# Swaps in a minibinder against an SMI1/KNR4 family protein

The binder covered a largely acidic surface of its target, an SMI1/KNR4 family protein from Bacillota. There, loops bearing prolines and glutamates lay among helices and short strands. All structures and outcomes were computed, so every statement about binding is a prediction from a modeled interface.

Target sequence: MGKIKELKERYLNLQPSDGVDNEVLANIQKTLNVKLPEDFYEIASFYSGGYLGGISNYSFSSNDDETNIINETIRLRNTVNLPLRYIVLSEPPESIIVMDTENIPSIMWCDAIEVTKLNDKSFISKPDEWDNYSDYFAQLIEDEEEDF

Starting binder, a helical chain of 74 residues: RLRRELREILRQMQEVWERFPLSFRRAMTELLASGYNPYDPELGPLYSAVDEEDFDRYMELRAEYYALRDELRR

Predicted structure:
Amino acid sequence: MGKIKELKERYLNLQPSDGVDNEVLANIQKTLNVKLPEDFYEIASFYSGGYLGGISNYSFSSNDDETNIINETIRLRNTVNLPLRYIVLSEPPESIIVMDTENIPSIMWCDAIEVTKLNDKSFISKPDEWDNYSDYFAQLIEDEEEDF
Amino acid sequence: RLRRELREILRQMQEVWERFPLSFRRAMTELLASGYNPYDPELGPLYSAVDEEDFDRYMELRAEYYALRDELRR
């Protein structure tokens, strides 16, 4: 059984399916000028943000006028010079979770005081890292399952 | 065991955090990235839209979180 197929089954045991069409992802790519990885596309067919594993992830859909990946990525590009290759997945207390759309490790959870170090990755407090989005998502599922 | 405790504290912090106004939450990343201490007691009036009980609870959890995280990183 493929990794993402297994993750989908585990996710659906926890929460209802809440995916988005590929047009939503194309909108992220076009608006932010990034290329999203295949595993993000696959997971987006059943998960589009929200509370999972103790993390409030931003919505993939721009229909949410409050928060979403597009709005918050643009905000941080403008206010803290977030490098253009990143998208913002979440802003947990005093921290940020981002996807580096061009490099591995792709997912980083770093302290907010070190966000300016994302360009050259000169962190003093080493972030939590995942090689790819599906590894990050797997951690969220594992954390959600352990809470039950 | 320590990792599980840290995750539980973070979950509780996230729950309180989401009760804060969105404008406050967005500003936090920006202020911290600028090297500013947003929790300075003299800045409390700048955050007057934040519920006082929620803020006090958040600060308690925050203290526990960083204490445990420092211990884990030893």
């Amino acid at each position: 059984m493929g990794k993402i197929k297994e993750l989908k089954e585990r996710y659906l045991n926890l929460q209802p399916s809440d995916g988005v069409d590929n047009e939503v992802l194309a909108n992220i790519q076009k608006t932010l000028n990034v290329k999203l990885p295949e595993d993000f596309y696959e997971i987006a067919s059943f998960y589009s943000g929200g509370y999972l594993g103790g993390i409030s992830n931003y919505s993939f859909s721009s229909n949410d006028d409050e928060t979403n990946i597009i709005n918050e990525t643009i905000r941080l590009r403008n206010t803290v010079n977030l490098p253009l290759r990143y998208i913002v997945l979440s802003e947990p207390p005093e921290s940020i979770i981002v996807m580096d759309t061009e490099n591995i490790p792709s997912i980083m959870w770093c302290d907010a005081i070190e966000v300016t170090k994302l360009n050259d990755k000169s962190f003093i407090s080493k972030p939590d890292e995942w090689d790819n989005y599906s590894d990050y998502f797997a951690q969220l599922i594992e954390d959600e399952e352990e809470d039950f | 065991r320590l990792r599980r405790e840290l995750r539980e504290i973070l979950r509780q912090m996230q729950e309180v955090w989401e009760r804060f106004p969105l404008s406050f939450r967005r500003a936090m990343t920006e202020l911290l990235a600028s090297g500013y201490n947003p929790y300075d007691p003299e800045l409390g009036p700048l955050y007057s839209a934040v519920d006082e009980e929620d803020f006090d609870r958040y600060m308690e959890l925050r203290a526990e979180y960083y204490a445990l995280r420092d211990e884990l990183r030893r």

## Trial 1: p.Pro38His

The loop swap p.Pro38His was predicted to strengthen binding. Pro38 had made no lasting contact, whereas histidine lay against target Glu94 and hydrogen-bonded to it. Binder Tyr39 and Tyr66 lost their bonds to that glutamate, while Arg73 gained a salt bridge to target Asp128. Histidine can donate a hydrogen bond and proline cannot, which plausibly explained the gain. The swap was kept.

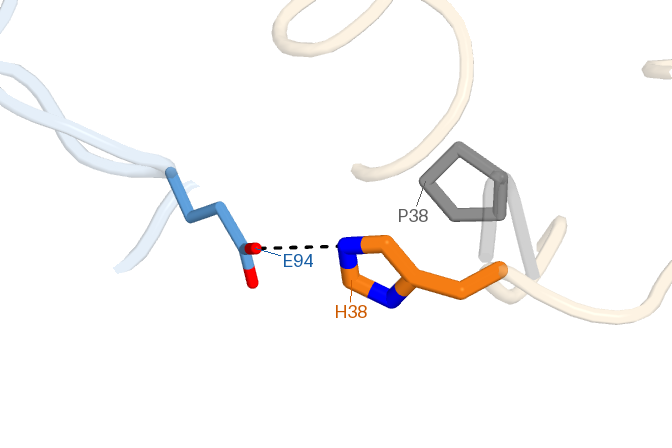
The p.Pro38His swap near target Glu94, with the old side chain gray, the new one orange and target residues blue. Here and below, any dashes link polar atoms that lie close in one sampled model; the text follows the consensus of the predictions, so the two can differ.

## Trial 2: p.Ile9Leu, p.Leu10Met, p.Tyr58His

Together, p.Ile9Leu, p.Leu10Met and p.Tyr58His were predicted to strengthen binding further. In helix 1, position 9 stayed off the interface, while the flexible Met10 kept leucine's contact with target Trp109 and also reached Pro93. In helix 4, His58 gave up Pro93 but still bonded to Glu94. No swap could be credited individually, and all three were carried forward.

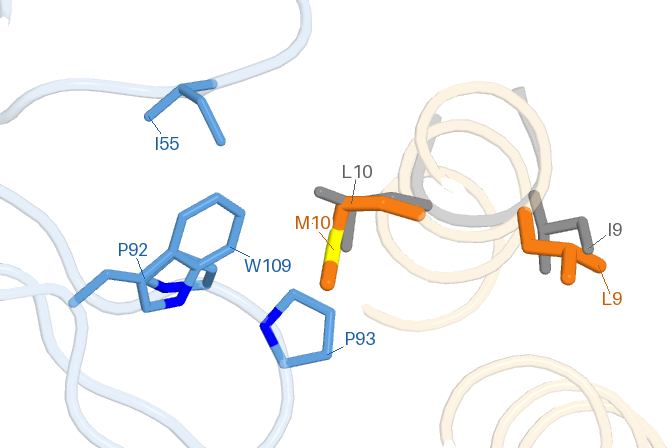
The p.Leu10Met and p.Ile9Leu swaps, with target Ile55, Pro92, Pro93 and Trp109.

## Trial 3: p.Gln14Asn

Predicted binding was essentially unchanged by p.Gln14Asn in helix 1. Glutamine had only grazed the target loops around Tyr51 and Pro93; the shorter asparagine settled against Pro93, and binder Glu18 gained a hydrogen bond to target Ser56. Either amide seemed acceptable, and the swap was not retained.

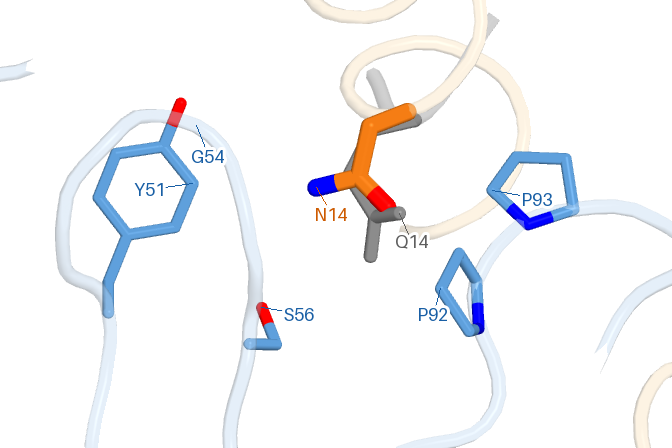
The p.Gln14Asn swap, with target Tyr51, Gly54, Ser56, Pro92 and Pro93.

## Trial 4: p.Pro21Phe

The swap p.Pro21Phe was predicted to weaken binding. Neither residue held a target contact, yet binder Arg11 lost its salt bridge to target Asp147 and binder Glu30 left Val80. The rigid proline may have shaped the loop preceding helix 2, though the contacts did not establish this. Pro21 stayed.

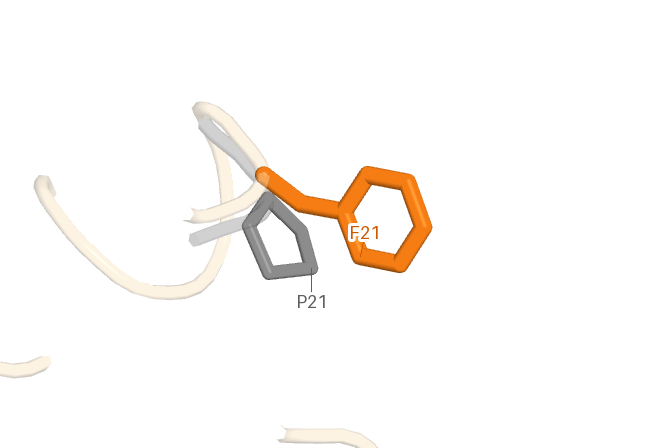
The p.Pro21Phe swap, with no target residue near enough to draw.

## Trial 5: p.Arg26Tyr, p.Glu30Gln, p.Ala33Ser

A large weakening was predicted for p.Arg26Tyr, p.Glu30Gln and p.Ala33Ser, all in helix 2. Binder Arg26 and Glu30 had formed salt bridges with Glu72 and Arg75, respectively, on a target helix. Tyr26 offered Glu72 a hydrogen bond instead, and Gln30 merely brushed Thr79 and Val80, while Ser33 still met Val80. Losing the complementary charges was the likeliest cause, and the set was discarded.

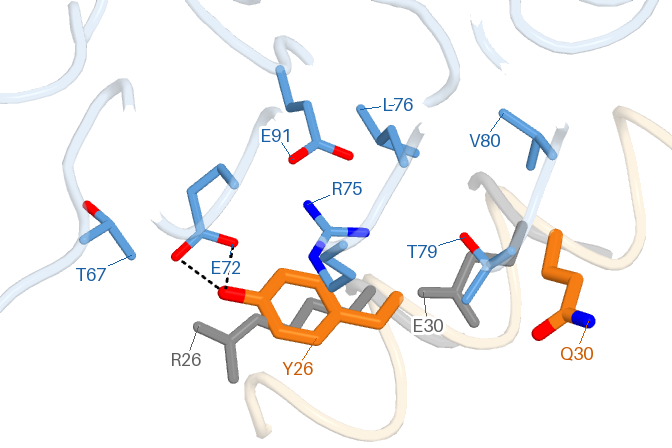
The p.Arg26Tyr and p.Glu30Gln swaps, with target Glu72, Arg75, Thr79 and Val80.

## Trial 6: p.Arg69Met

On its own, p.Arg69Met in helix 4 was predicted to weaken binding. Arginine had supplied a salt bridge to target Asp111 and a hydrogen bond to Ser125, and uncharged methionine made neither. A new bond from binder Tyr66 to Asp111 apparently could not compensate, so Arg69 remained.

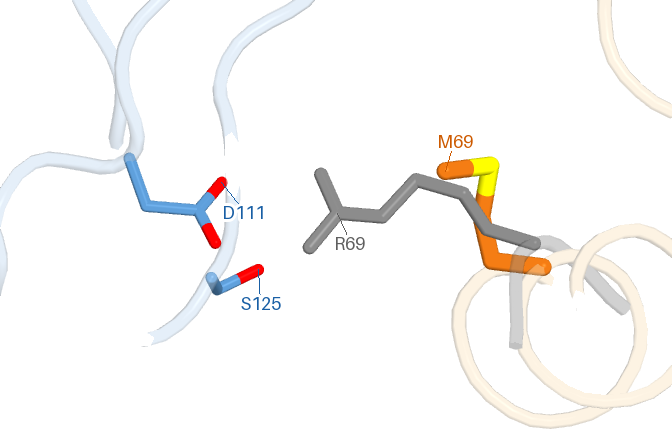
The p.Arg69Met swap, with target Asp111 and Ser125.

## Trial 7: p.Arg7Lys, p.Thr29Phe, p.Leu32Gln

Combining p.Arg7Lys, p.Thr29Phe and p.Leu32Gln left predicted binding about level. Lys7 preserved the salt bridges to target Asp143 and Glu146. In helix 2, Phe29 filled a hydrophobic patch including Leu76, Ile96 and Val115, which threonine had hardly engaged, and Gln32 bonded to Glu94 while leaving Ile113. Binder His38 lost Glu94, however, so gains and losses may have canceled. None was adopted.

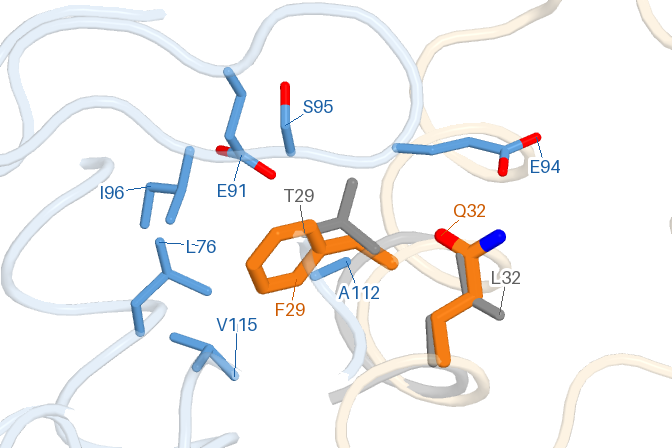
The p.Thr29Phe and p.Leu32Gln swaps, with target Leu76, Glu94, Ile96, Ala112 and Val115.

## Trial 8: p.Met10Gly, p.Glu18Ile, p.Leu22Val

Weaker binding was predicted after p.Met10Gly, p.Glu18Ile and p.Leu22Val. Lacking a side chain, Gly10 abandoned target Pro93 and Trp109. Ile18 lost glutamate's hydrogen bond to Tyr51, and the shorter Val22 reached Thr67 but no longer Glu66. Glycine may also have destabilized helix 1. The best design so far stood.

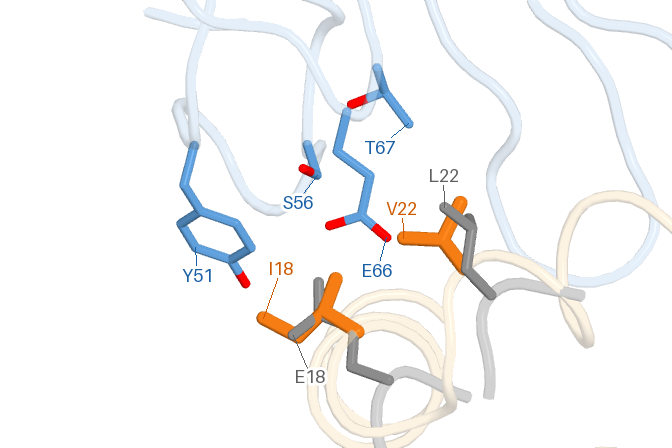
The p.Leu22Val and p.Glu18Ile swaps, with target Tyr51, Ser56, Glu66 and Thr67.

## Trial 9: p.Gln14Lys, p.Glu18Asp, p.Thr29Lys, p.Glu30Tyr

The swaps p.Gln14Lys, p.Glu18Asp, p.Thr29Lys and p.Glu30Tyr were predicted to weaken binding sharply. The lysines rested against target Tyr51 and Glu91 without forming salt bridges, Asp18 lost Tyr51, and Tyr30 kept Thr79 but neither Arg75 nor Val80. Binder Met10 and Trp17 also came away from target Pro93. Both losses of charge pairing and of hydrophobic cover probably contributed, and the set was dropped.

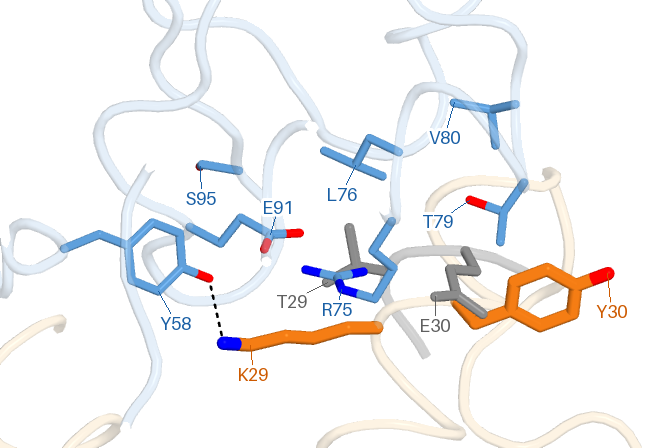
The p.Glu30Tyr and p.Thr29Lys swaps, with target Arg75, Thr79, Val80 and Glu91.

## Trial 10: p.Arg7Lys, p.Gln14Asn, p.Glu18Gln, p.Met28Phe

Stronger binding was predicted with p.Arg7Lys, p.Gln14Asn, p.Glu18Gln and p.Met28Phe. Lys7 maintained arginine's salt bridges, Asn14 met target Ile55 and bonded to Ser56, and Gln18 relinquished Tyr51. In helix 2, Phe28 lay against Glu94, where methionine had held no contact. Binder Met10 additionally reached Ile55, and Trp17 bonded to the Glu91 backbone.

The first two swaps had appeared in neutral trials, which pointed tentatively to the new ring, the removal of an acid near an acidic surface, or the combination. This became the best design so far.

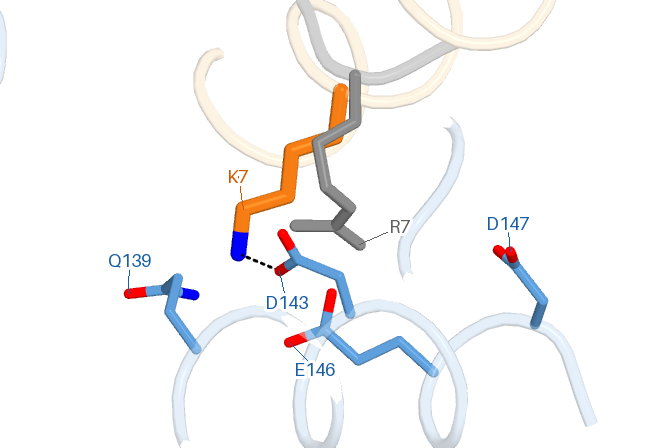
The p.Arg7Lys swap, with target Gln139, Asp143, Glu146 and Asp147.

## Trial 11: p.Arg11Val, p.Phe28Trp, p.Glu30Arg

Predicted binding fell steeply with p.Arg11Val, p.Phe28Trp and p.Glu30Arg. Val11 in helix 1 only skimmed target Gly54, which arginine had rested against, while Trp28 preserved the Glu94 contact. Arg30 lost the bridge to Arg75 and scarcely reached Thr79. Reversing the charge near a target arginine was the most plausible culprit, and nothing was kept.

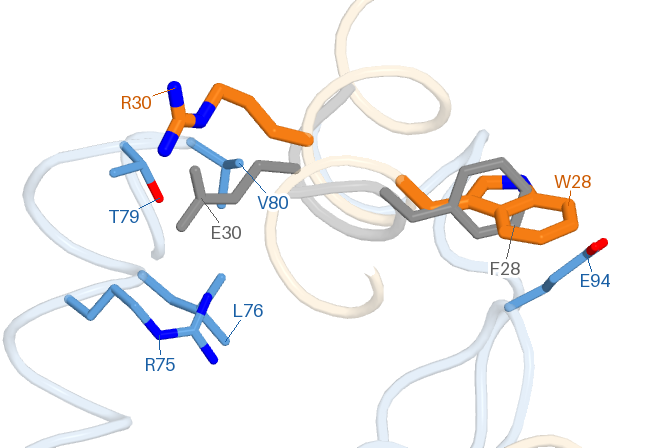
The p.Glu30Arg and p.Phe28Trp swaps, with target Arg75, Thr79, Val80 and Glu94.

## Trial 12: p.Met13Ile, p.Trp17Tyr, p.Phe28Leu, p.Glu30Met

Jointly, p.Met13Ile, p.Trp17Tyr, p.Phe28Leu and p.Glu30Met were predicted to weaken binding. Ile13 and Leu28 retained their partners, target Pro93 and Glu94. In helix 1, Trp17 had spanned Pro92 to Glu94 and bonded to the Glu91 backbone, whereas the smaller tyrosine held only Pro93. Met30 covered Thr79 and Val80 but could not pair with Arg75. Either loss might have accounted for the decline, and the set was rejected.

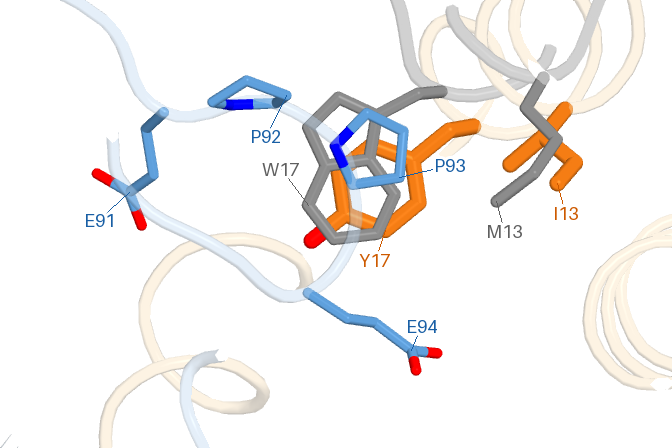
The p.Trp17Tyr and p.Met13Ile swaps, with target Glu91, Pro92, Pro93 and Glu94.

## Trial 13: p.Met10Ile, p.Trp17Phe, p.Arg26Lys, p.Glu30His

The combination of p.Met10Ile, p.Trp17Phe, p.Arg26Lys and p.Glu30His was predicted to weaken binding greatly. Ile10 held only target Trp109, and Phe17, lacking a hydrogen-bond donor on its ring, just grazed Pro93. Lys26 kept the Glu72 salt bridge but lost the bond to the Glu66 backbone, and His30 stayed against Thr79 and Val80 without bridging to Arg75. The damage was probably shared between both helices. The swaps were set aside.

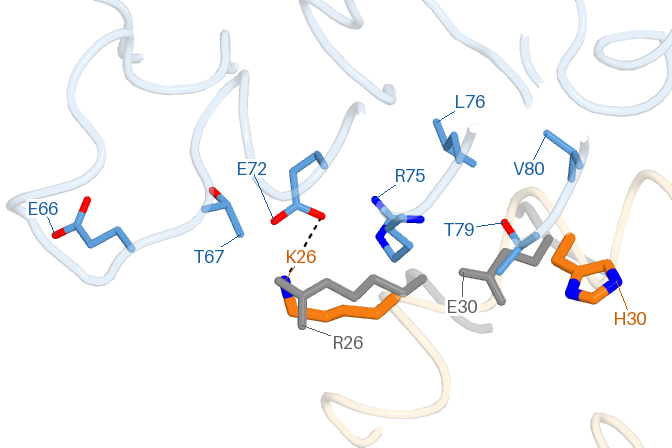
The p.Arg26Lys and p.Glu30His swaps, with target Glu66, Glu72, Arg75, Thr79 and Val80.

## Trial 14: p.Lys7Arg, p.Leu22Glu, p.Glu30Gln

Much weaker binding was predicted for p.Lys7Arg, p.Leu22Glu and p.Glu30Gln. Arg7 made the same contacts as lysine, leaving suspicion on helix 2. There, Glu22 lost target Glu66 and brought a negative charge near Glu72, while Gln30 reduced the Arg75 salt bridge to a hydrogen bond and left Val80. The best design so far was unchanged.

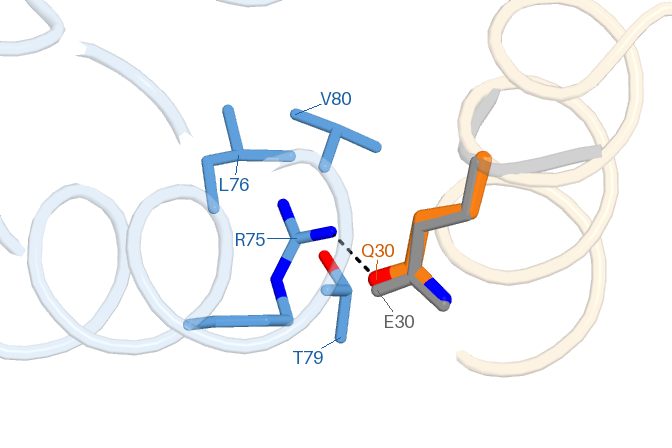
The p.Glu30Gln swap, with target Arg75, Leu76, Thr79 and Val80.

## Trial 15: p.Asn37Asp

The loop swap p.Asn37Asp made no appreciable difference to predicted binding. Neither residue engaged the target, so the added charge presumably lay too far away to matter. Asn37 was left in place.

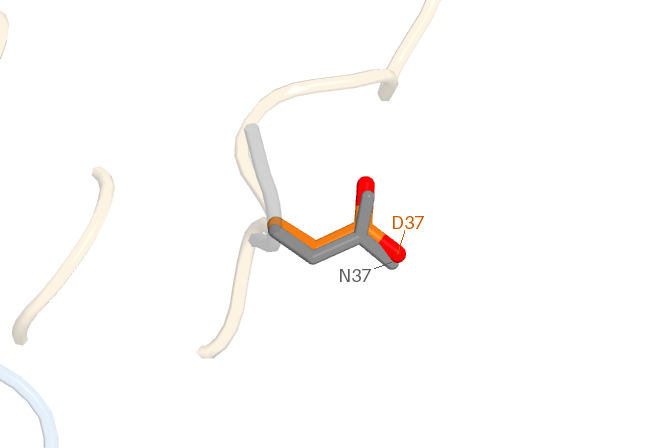
The p.Asn37Asp swap, with no target residue within drawing range.

## Trial 16: p.Leu22Val, p.Leu32Pro, p.Ala33Leu

In helix 2, p.Leu22Val, p.Leu32Pro and p.Ala33Leu were predicted to weaken binding. Val22 lost target Glu66 and only brushed Thr67, Pro32 lost Glu94 and Ala112, and Leu33 lost Val80. Proline may have distorted the helix, and leucine may have been too bulky for alanine's place. These swaps were not kept.

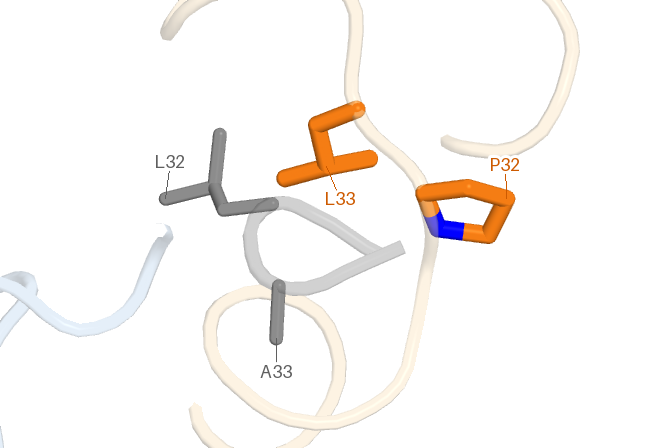
The p.Ala33Leu and p.Leu32Pro swaps, with the old binder overlaid on the new pose and no target residue near enough to draw.

## The final design

The best design overall came from trial 10. It carried p.Arg7Lys, p.Ile9Leu, p.Leu10Met, p.Gln14Asn, p.Glu18Gln, p.Met28Phe, p.Pro38His and p.Tyr58His, and was predicted to bind far more strongly than the start, through a confidently modeled interface.

Final sequence: RLRRELKELMRQMNEVWQRFPLSFRRAFTELLASGYNHYDPELGPLYSAVDEEDFDRHMELRAEYYALRDELRR

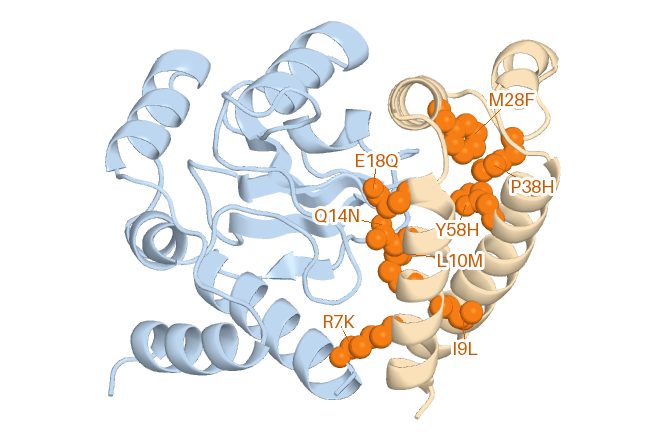
The final complex, with the target pale blue, the binder pale orange and side chains differing from the start as orange spheres.

## What the target wanted from a binder

The predictions favored close cover of the target loop from Glu91 to Glu94. Binder Met10 and Trp17 supplied long or broad hydrophobic side chains over Pro93, while Phe28, Leu32, His38, His58 and Arg62 surrounded Glu94 with packing, hydrogen bonds and a positive charge. Only His38 had its benefit isolated.

Complementary charges were favored around that center: lysine or arginine at binder position 7 for target Asp143 and Glu146, Arg26 for Glu72, Glu30 for Arg75, and Arg69 for Asp111. Every trial replacing Glu30 was predicted to weaken binding, usually greatly, although other swaps always accompanied it.

The predictions argued against removing the charge at position 69 or replacing Pro21 with phenylalanine. Less certainly, they disfavored smaller rings at 17, glycine or isoleucine at 10, valine or an acid at 22, and proline at 32 or bulk at 33.